The target is a Rap1a immunity protein domain-containing protein from an unclassified Colwellia.

Target sequence: MKILIFLALLSTPFFSQAEAGGNELLERCQLAVDIFDGKELKEGSDWKAHSCVAYITGLTTMNSLYSSDEFKKKDNKYFCRPQGVTNSQAVRVVLKHLKNNPKDLHESRTFLAVLALREAFSCKV

Starting minibinder: MSEEDKEKLEIIKKILEVIEEKAKVKLSEEYKKEQSEKALKNLSLKQLKFFLKYAKTPLGDIVISLFIFLLEVPEFIDEPFEPIEKYFKKKEKQ

The predicted pose of the binder on its target:
């Protein structure tokens, strides 16, 4: 019994979790929020926090691009960010969603981040 | 590896160096390798030159963030790249 359980653990979670992205996004965005809260990070891990902030900032930038004249006034495809919502606030919103939905962490980071931001910042009241 | 691929890798290396400088972080060698492979696979030489050009400007933080995002979700670049170029060119003048 223990050998079969051990083999299953070796073959499945290692590769699937690394490729899914939700678990990685959770780890990196937790580190980002830790920095926002004034915590010192473990040596060599601050780039992971940067990776989260850059990813979420890039997502919000792309969302804005879809609303711009250059993209011929497409509807806000993903979410509608109110004036004054900072990138750090957006990161906190995404982190909370990931923590509250561990069953979904095998999904893509973009799907999860968009769901989190759309739920918090819907385009129709 | 083609001559174009060698030129792409040189530009990607420069973009990663700008990221480390602007964000004041040391990227792991594993992360840099992973991002380089994604950029080589998914971005054209023209697109890489665009990112490097704007990474060195005051718009650099936004452009770097978009670069990182697009490497993680390449299906988002199914849209024509020309509107992205026009958007940043317009922002540079403002």
């Amino acid at each position: 019994m223990k050998i079969l359980i051990f083999l299953a653990l070796l073959s499945t979670p290692f590769f699937s979790q690394a490729e899914a992205g939700g678990n990685e996004l959770l780890e990196r965005c937790q580190l980002a929020v830790d920095i926002f809260d004034g915590k010192e990070l473990k040596e060599g891990s601050d780039w992971k926090a940067h990776s989260c902030v850059a990813y979420i900032t890039g997502l919000t930038t792309m969302n804005s691009l879809y609303s711009s004249d250059e993209f011929k006034k497409k509807d806000n495809k993903y979410f509608c960010r109110p004036q004054g919502v900072t990138n750090s606030q957006a990161v906190r919103v995404v982190l909370k969603h990931l923590k509250n939905n561990p069953k979904d962490l095998h999904e893509s980071r973009t799907f999860l981040a968009v769901l989190a931001l759309r739920e918090a910042f819907s385009c129709k009241v | 590896m083609s001559e174009e691929d060698k030129e792409k890798l040189e530009i990607i290396k420069k973009i990663l160096e700008v990221i480390e400088e602007k964000a004041k972080v040391k990227l792991s060698e594993e992360y840099k390798k992973e991002q380089s492979e994604k950029a080589l696979k998914n971005l054209s030489l023209k697109q890489l030159k665009f990112f490097l050009k704007y990474a060195k400007t005051p718009l650099g933080d936004i452009v770097i963030s978009l670069f990182i995002f697009l490497l993680e979700v390449p299906e988002f670049i199914d849209e024509p790249f020309e509107p992205i170029e026009k958007y940043f060119k317009k922002k540079e003048k403002q």

All structures and changes in binding described here are computed by a model, and none is measured.

## Step 1: E72R/K86L

In the starting binder, E72 on helix 4 lies against the target's Y55 and forms a salt bridge with its R109, while K86 on helix 5 meets target E70. With E72R/K86L, predicted affinity is far lower, and the binder cannot be placed reliably. Arginine facing R109 probably turns attraction into repulsion, though removing the lysine beside E70 may also cost something.

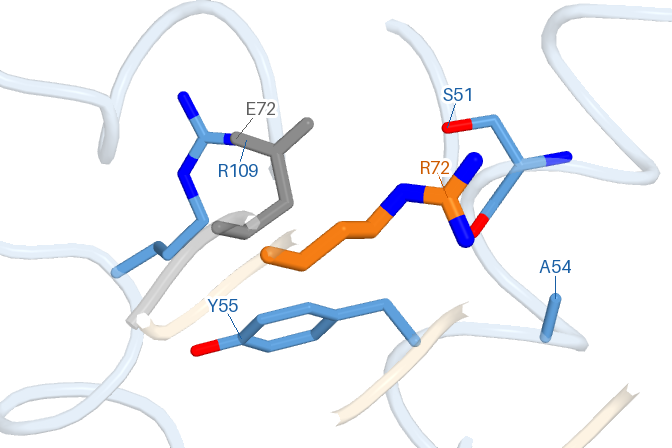
E72R laid onto the earlier pose, with the old side chain gray, the new one orange and target S51, A54, Y55 and R109 blue. The close-ups each come from a single predicted structure, whose polar contacts are dashed; the text counts only contacts that most of the models share.

## Step 2: V25A

The binder's loop residue V25 rests on target D46 and W47. Shortening it to alanine lowers predicted affinity sharply and leaves the bound arrangement uncertain. Valine's branched side chain likely covers part of the tryptophan ring that a lone methyl cannot reach.

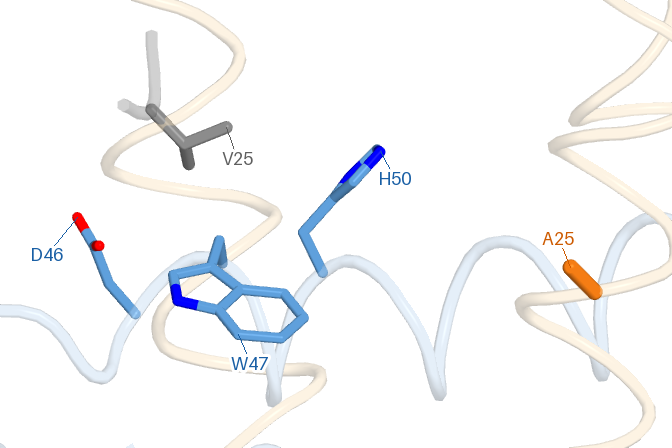
V25A superimposed on the earlier pose, beside target D46, W47 and H50.

## Step 3: I68V/K86Y

This step trims binder I68, which touches target A54, and replaces K86, next to target E70, with tyrosine. Predicted affinity is essentially unchanged, so the starting design stays. V68 meets both A54 and Y55, Y86 still touches E70, and some contacts elsewhere shift. Both positions appear to tolerate some variation.

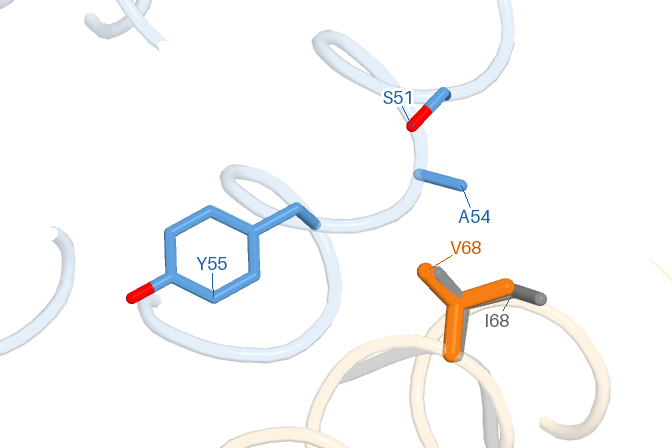
I68V near target S51, A54 and Y55.

## Step 4: V73I/K86E

V73I enlarges a binder loop residue touching target Y55 and T110, and K86E reverses the charge beside target E70. The pair gives lower predicted affinity. I73 keeps T110 but loses Y55, and E86 only grazes E70. Repulsion between the glutamates is plausible, but cannot be separated from the altered loop packing.

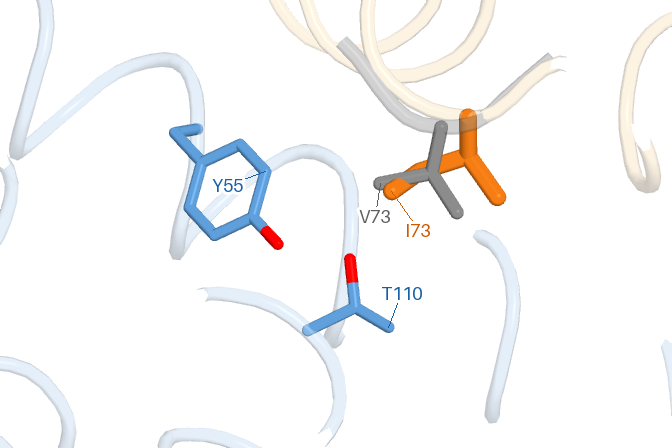
V73I with target Y55 and T110.

## Step 5: A23Y/E72L

Binder A23, on helix 1 against target H50, becomes tyrosine, while E72, the partner of target Y55 and R109, becomes leucine. Predicted affinity is much lower. Y23 still meets H50 and L72 still meets Y55, but the link to R109 is gone. The missing salt bridge is a likely cause, and bulk at position 23 may contribute.

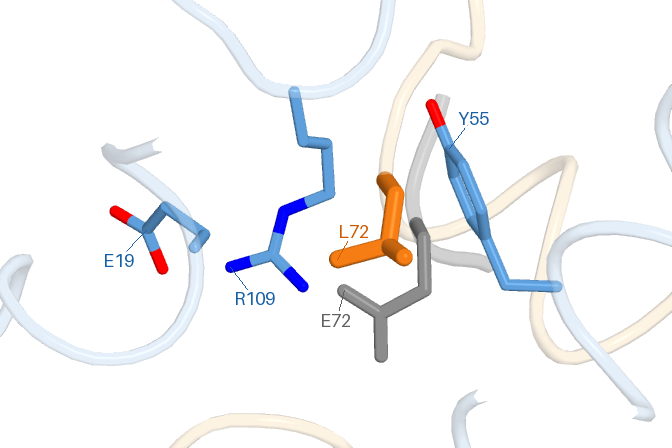
E72L among target E19, Y55 and R109.

## Step 6: E79F

E79, on the binder's helix 5, lies against target Y66. Phenylalanine here brings a large drop in predicted affinity. The new ring finds no lasting partner, and binder F76 loses target Y78. An aromatic neighbour evidently does not guarantee stacking, and the edit may disturb how this part of the helix sits.

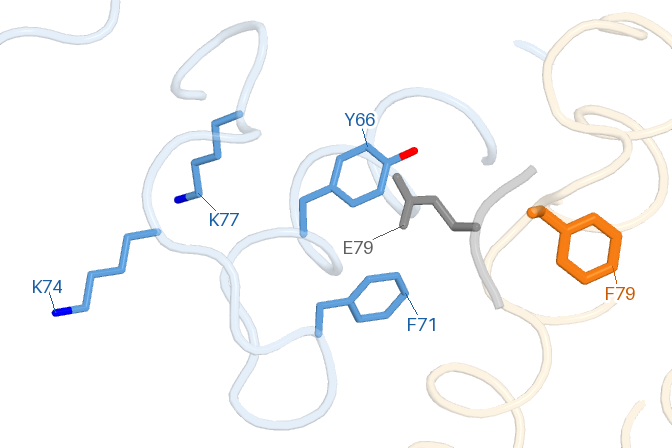
E79F with target Y66, F71, K74 and K77.

## Step 7: A23M/Y87E

Methionine replaces binder A23 beside target H50, and glutamate replaces Y87, which spans target L65, S68 and E70. Predicted affinity falls far below that of the starting design, and no dependable complex emerges. Y87E removes a broad packing surface and brings a negative charge toward E70, which could explain the loss, as could crowding by M23.

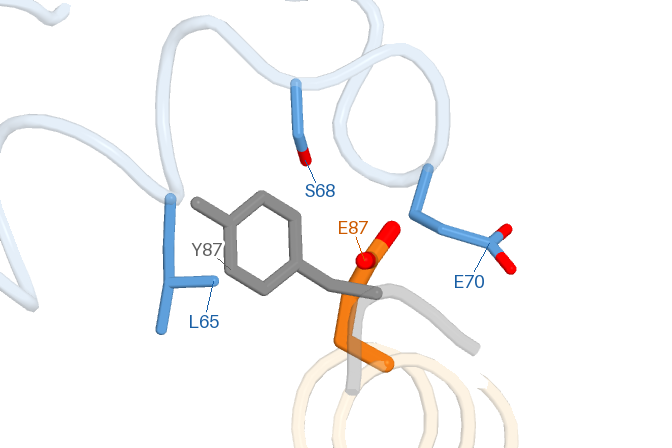
Y87E near target L65, S68 and E70.

## Step 8: K14E/P83G

Binder K14, on helix 1, has no stable contact with the target, whereas P83, on helix 5, touches target E70 and F71. With K14E/P83G, predicted affinity is higher, and this becomes the best design so far.

E14 stays out of the interface and G83 hardly reaches the target, but their surroundings change. Binder L66 gains target G58 and T61, and binder P80 gains M62, while binder I19, I62 and E79 lose H50, T61 and Y66, respectively. Removing a proline may let helix 5 settle differently, although an effect of the charge reversal cannot be excluded.

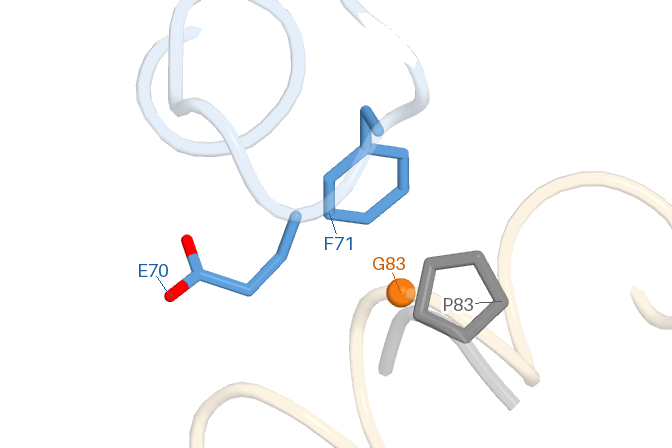
P83G beside target E70 and F71.

## Step 9: P80A

P80, also on the binder's helix 5, now rests on target M62 and F71. Alanine raises predicted affinity and is carried forward with K14E/P83G. A80 retains only M62, so added contact does not explain the gain. The benefit may lie in the backbone, since alanine fits a helix readily and restores the amide hydrogen that proline lacks.

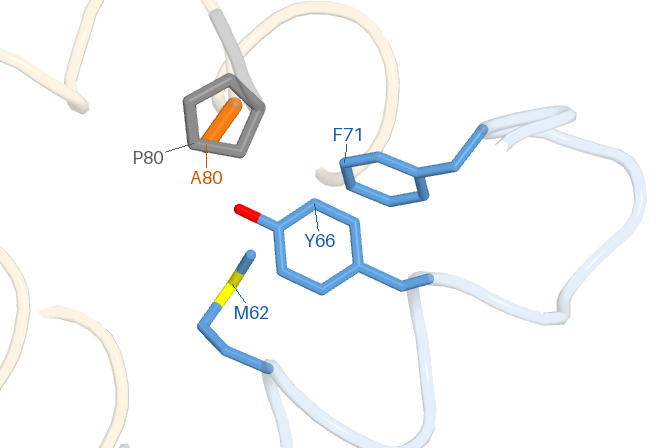
P80A with target M62, Y66 and F71.

## Step 10: F50V

F50 sits on the binder's helix 3 and makes no persistent contact with the target. Predicted affinity is lower with valine. V50 is likewise outside the interface, yet binder Y87 loses target E70. The effect seems indirect: the large ring may support the fold that positions the binding helices.

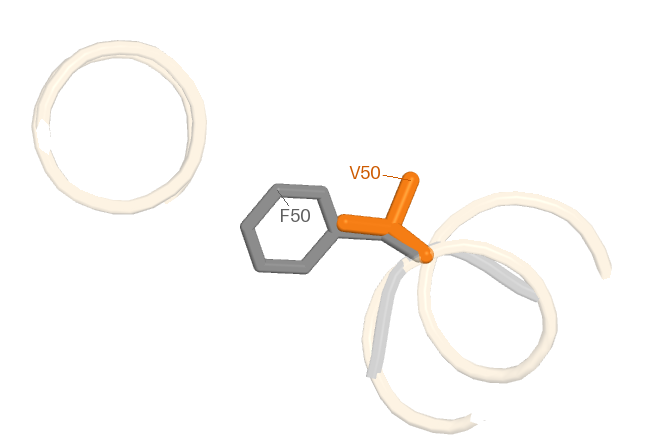
F50V, with no target residue close enough to be drawn.

## Step 11: I84L/K90Y

Both edits fall on the binder's helix 5, where I84 now touches target M62 and K90 forms a salt bridge with target E70. The result is far lower predicted affinity. L84 merely brushes target L65, and Y90 has no regular partner. Losing the charge pair and moving the branch point at position 84 could each loosen this helix's hold.

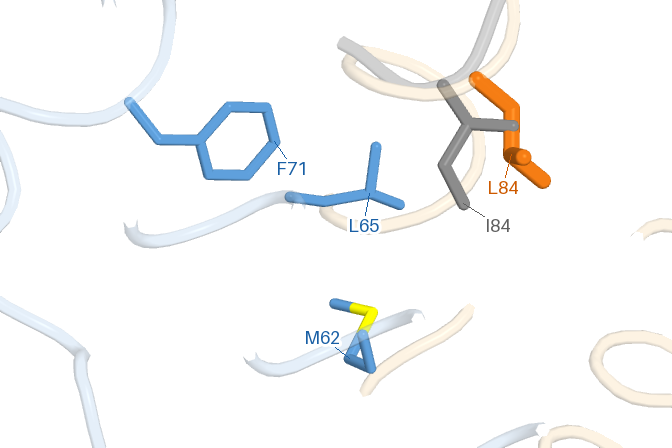
I84L among target M62, L65 and F71.

## Step 12: L66A/E72Y

On the binder's helix 4, L66 covers target G58, T61 and M62, and E72 engages target Y55 and R109. Predicted affinity is lower after L66A/E72Y.

A66 keeps only M62. Y72 still lies against Y55 and R109 and adds a hydrogen bond to target S51, but cannot form the salt bridge. Other contacts rearrange, including a new salt bridge from binder E34 to target R28. These gains apparently fail to repay the lost packing and charge pairing.

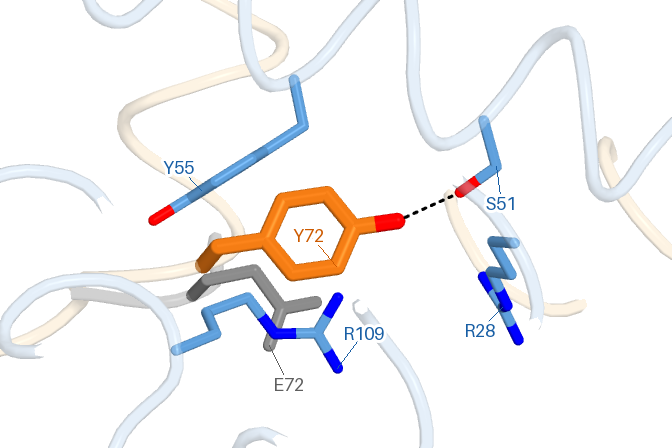
E72Y with target R28, S51, Y55 and R109.

## Step 13: A23G/A80H

Two binder alanines change: A23, against target H50, and A80, against target M62. Predicted affinity is higher, and both edits join the best design so far.

G23 scarcely touches H50, while H80 spreads across target M62, Y66 and F71 and forms a hydrogen bond with Y66. Binder F76 and I84 pick up target Y78 and F71, respectively, and binder K90 adds a salt bridge to target D69. Histidine's flat, polar ring suits this aromatic patch and is the likelier source of the gain, though neither edit is tested alone.

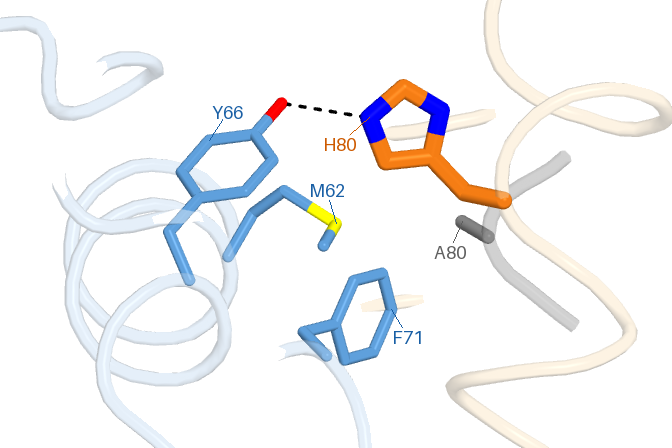
A80H beside target M62, Y66 and F71.

## Step 14: L27M/H80V

L27M alters a binder loop residue that just grazes target W47, and H80V replaces the ring lying on target M62, Y66 and F71. Together they lower predicted affinity. M27 remains marginal, and V80 keeps M62 and F71 but loses Y66. The contacts with target Y78 and D69 also disappear. This supports the inference that histidine's reach and hydrogen bond help seat helix 5.

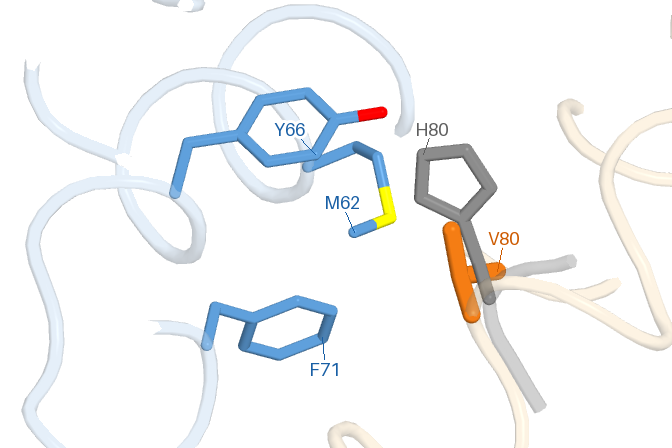
H80V with target M62, Y66 and F71.

## Step 15: S28Y/F76G

The binder's loop residue S28 sits against target W47, and F76 on helix 5 meets target Y78. S28Y/F76G leaves predicted affinity much lower, with no trustworthy placement of the binder. Tyrosine may be too large for the serine's site, while glycine removes an aromatic contact and may destabilize the helix.

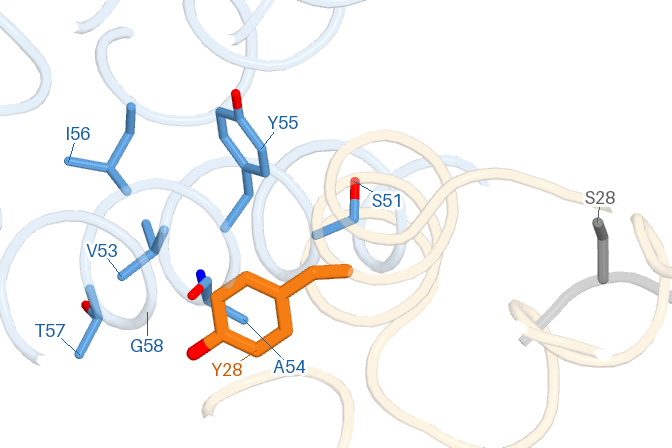
S28Y laid onto the earlier pose, with target residues including S51, A54, Y55 and T57.

## Step 16: K26L/Y31T

Binder K26, in the loop, lightly touches target W47, while Y31 on helix 2 lies against both W47 and target R28. Predicted affinity drops steeply with K26L/Y31T, and the binding geometry is unresolved. Threonine probably cannot replace the tyrosine's broad surface against tryptophan, though K26L may share the responsibility.

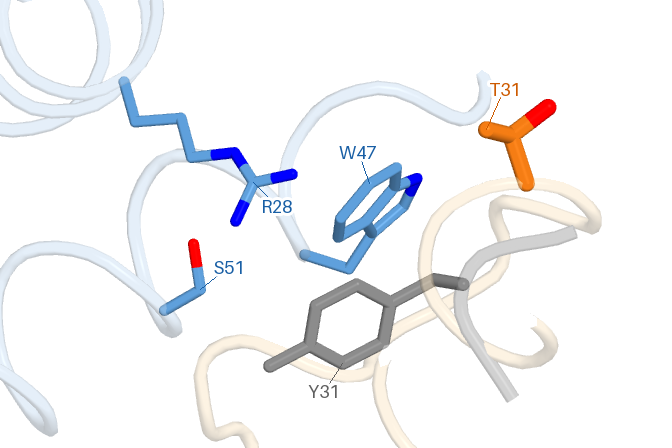
Y31T superimposed on the earlier pose, near target R28, W47 and S51.

## Step 17: V73Q

V73, in the binder loop following helix 4, now touches target T110. Glutamine leaves predicted affinity about the same and is not adopted. Q73 keeps that contact and adds a hydrogen bond to T110, while binder Y31 loses target R28. The new bond may only offset the cost of ordering a flexible side chain and stripping away its water.

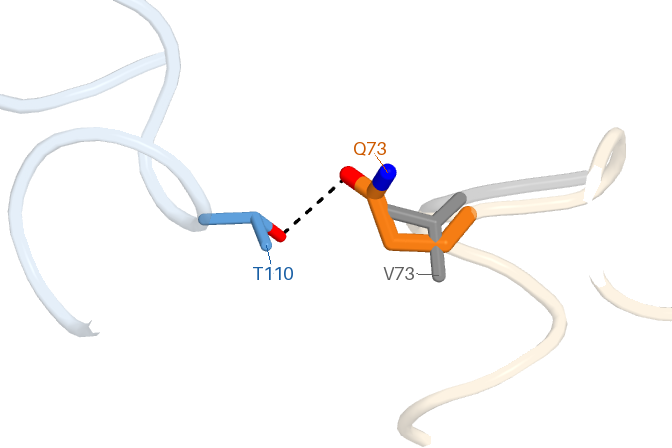
V73Q beside target T110.

## The resulting design

The best design overall carries K14E/A23G/P80H/P83G. Its predicted affinity is far higher than that of the starting binder, and its interface is modelled with confidence.

Final sequence: MSEEDKEKLEIIKEILEVIEEKGKVKLSEEYKKEQSEKALKNLSLKQLKFFLKYAKTPLGDIVISLFIFLLEVPEFIDEHFEGIEKYFKKKEKQ

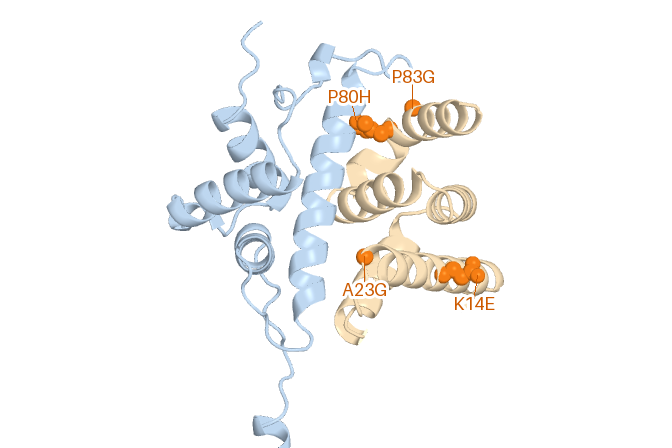
The whole final complex, with the target pale blue, the binder pale orange and side chains that differ from the start as orange spheres.

## What this target wants from a binder

Around target W47, the predictions favor close nonpolar and aromatic packing. Binder V25 has the clearest support, since alanine alone greatly lowers predicted affinity. A small residue at 28 and an aromatic one at 31 also appear useful, though that evidence comes from paired edits.

Along the target helix from A54 to M62, the modelled interface rests on the binder's hydrophobic L66, I68 and F69, together with S65; the last two of these, F69 and S65, are never varied. Complementary charges flank this surface, with binder E72 facing target R109 and binder K90 facing target D69 and E70. Every variant that replaces either charge has lower predicted affinity, always alongside another edit.

On the binder's helix 5, the predictions favor a ring that can form a hydrogen bond at position 80, set against target M62, Y66 and F71. They also favor keeping the aromatic F76 and Y87 and the branched I84. Behind the interface, binder F50 is best retained.

The features to avoid, on these predictions, are proline at binder position 80 and possibly 83, phenylalanine at 79, and probably bulk at 23 or like charges opposite target R109 and E70. An added hydrogen bond does not by itself ensure higher predicted affinity, and it seems most useful when it comes with broader packing and leaves the salt bridges intact.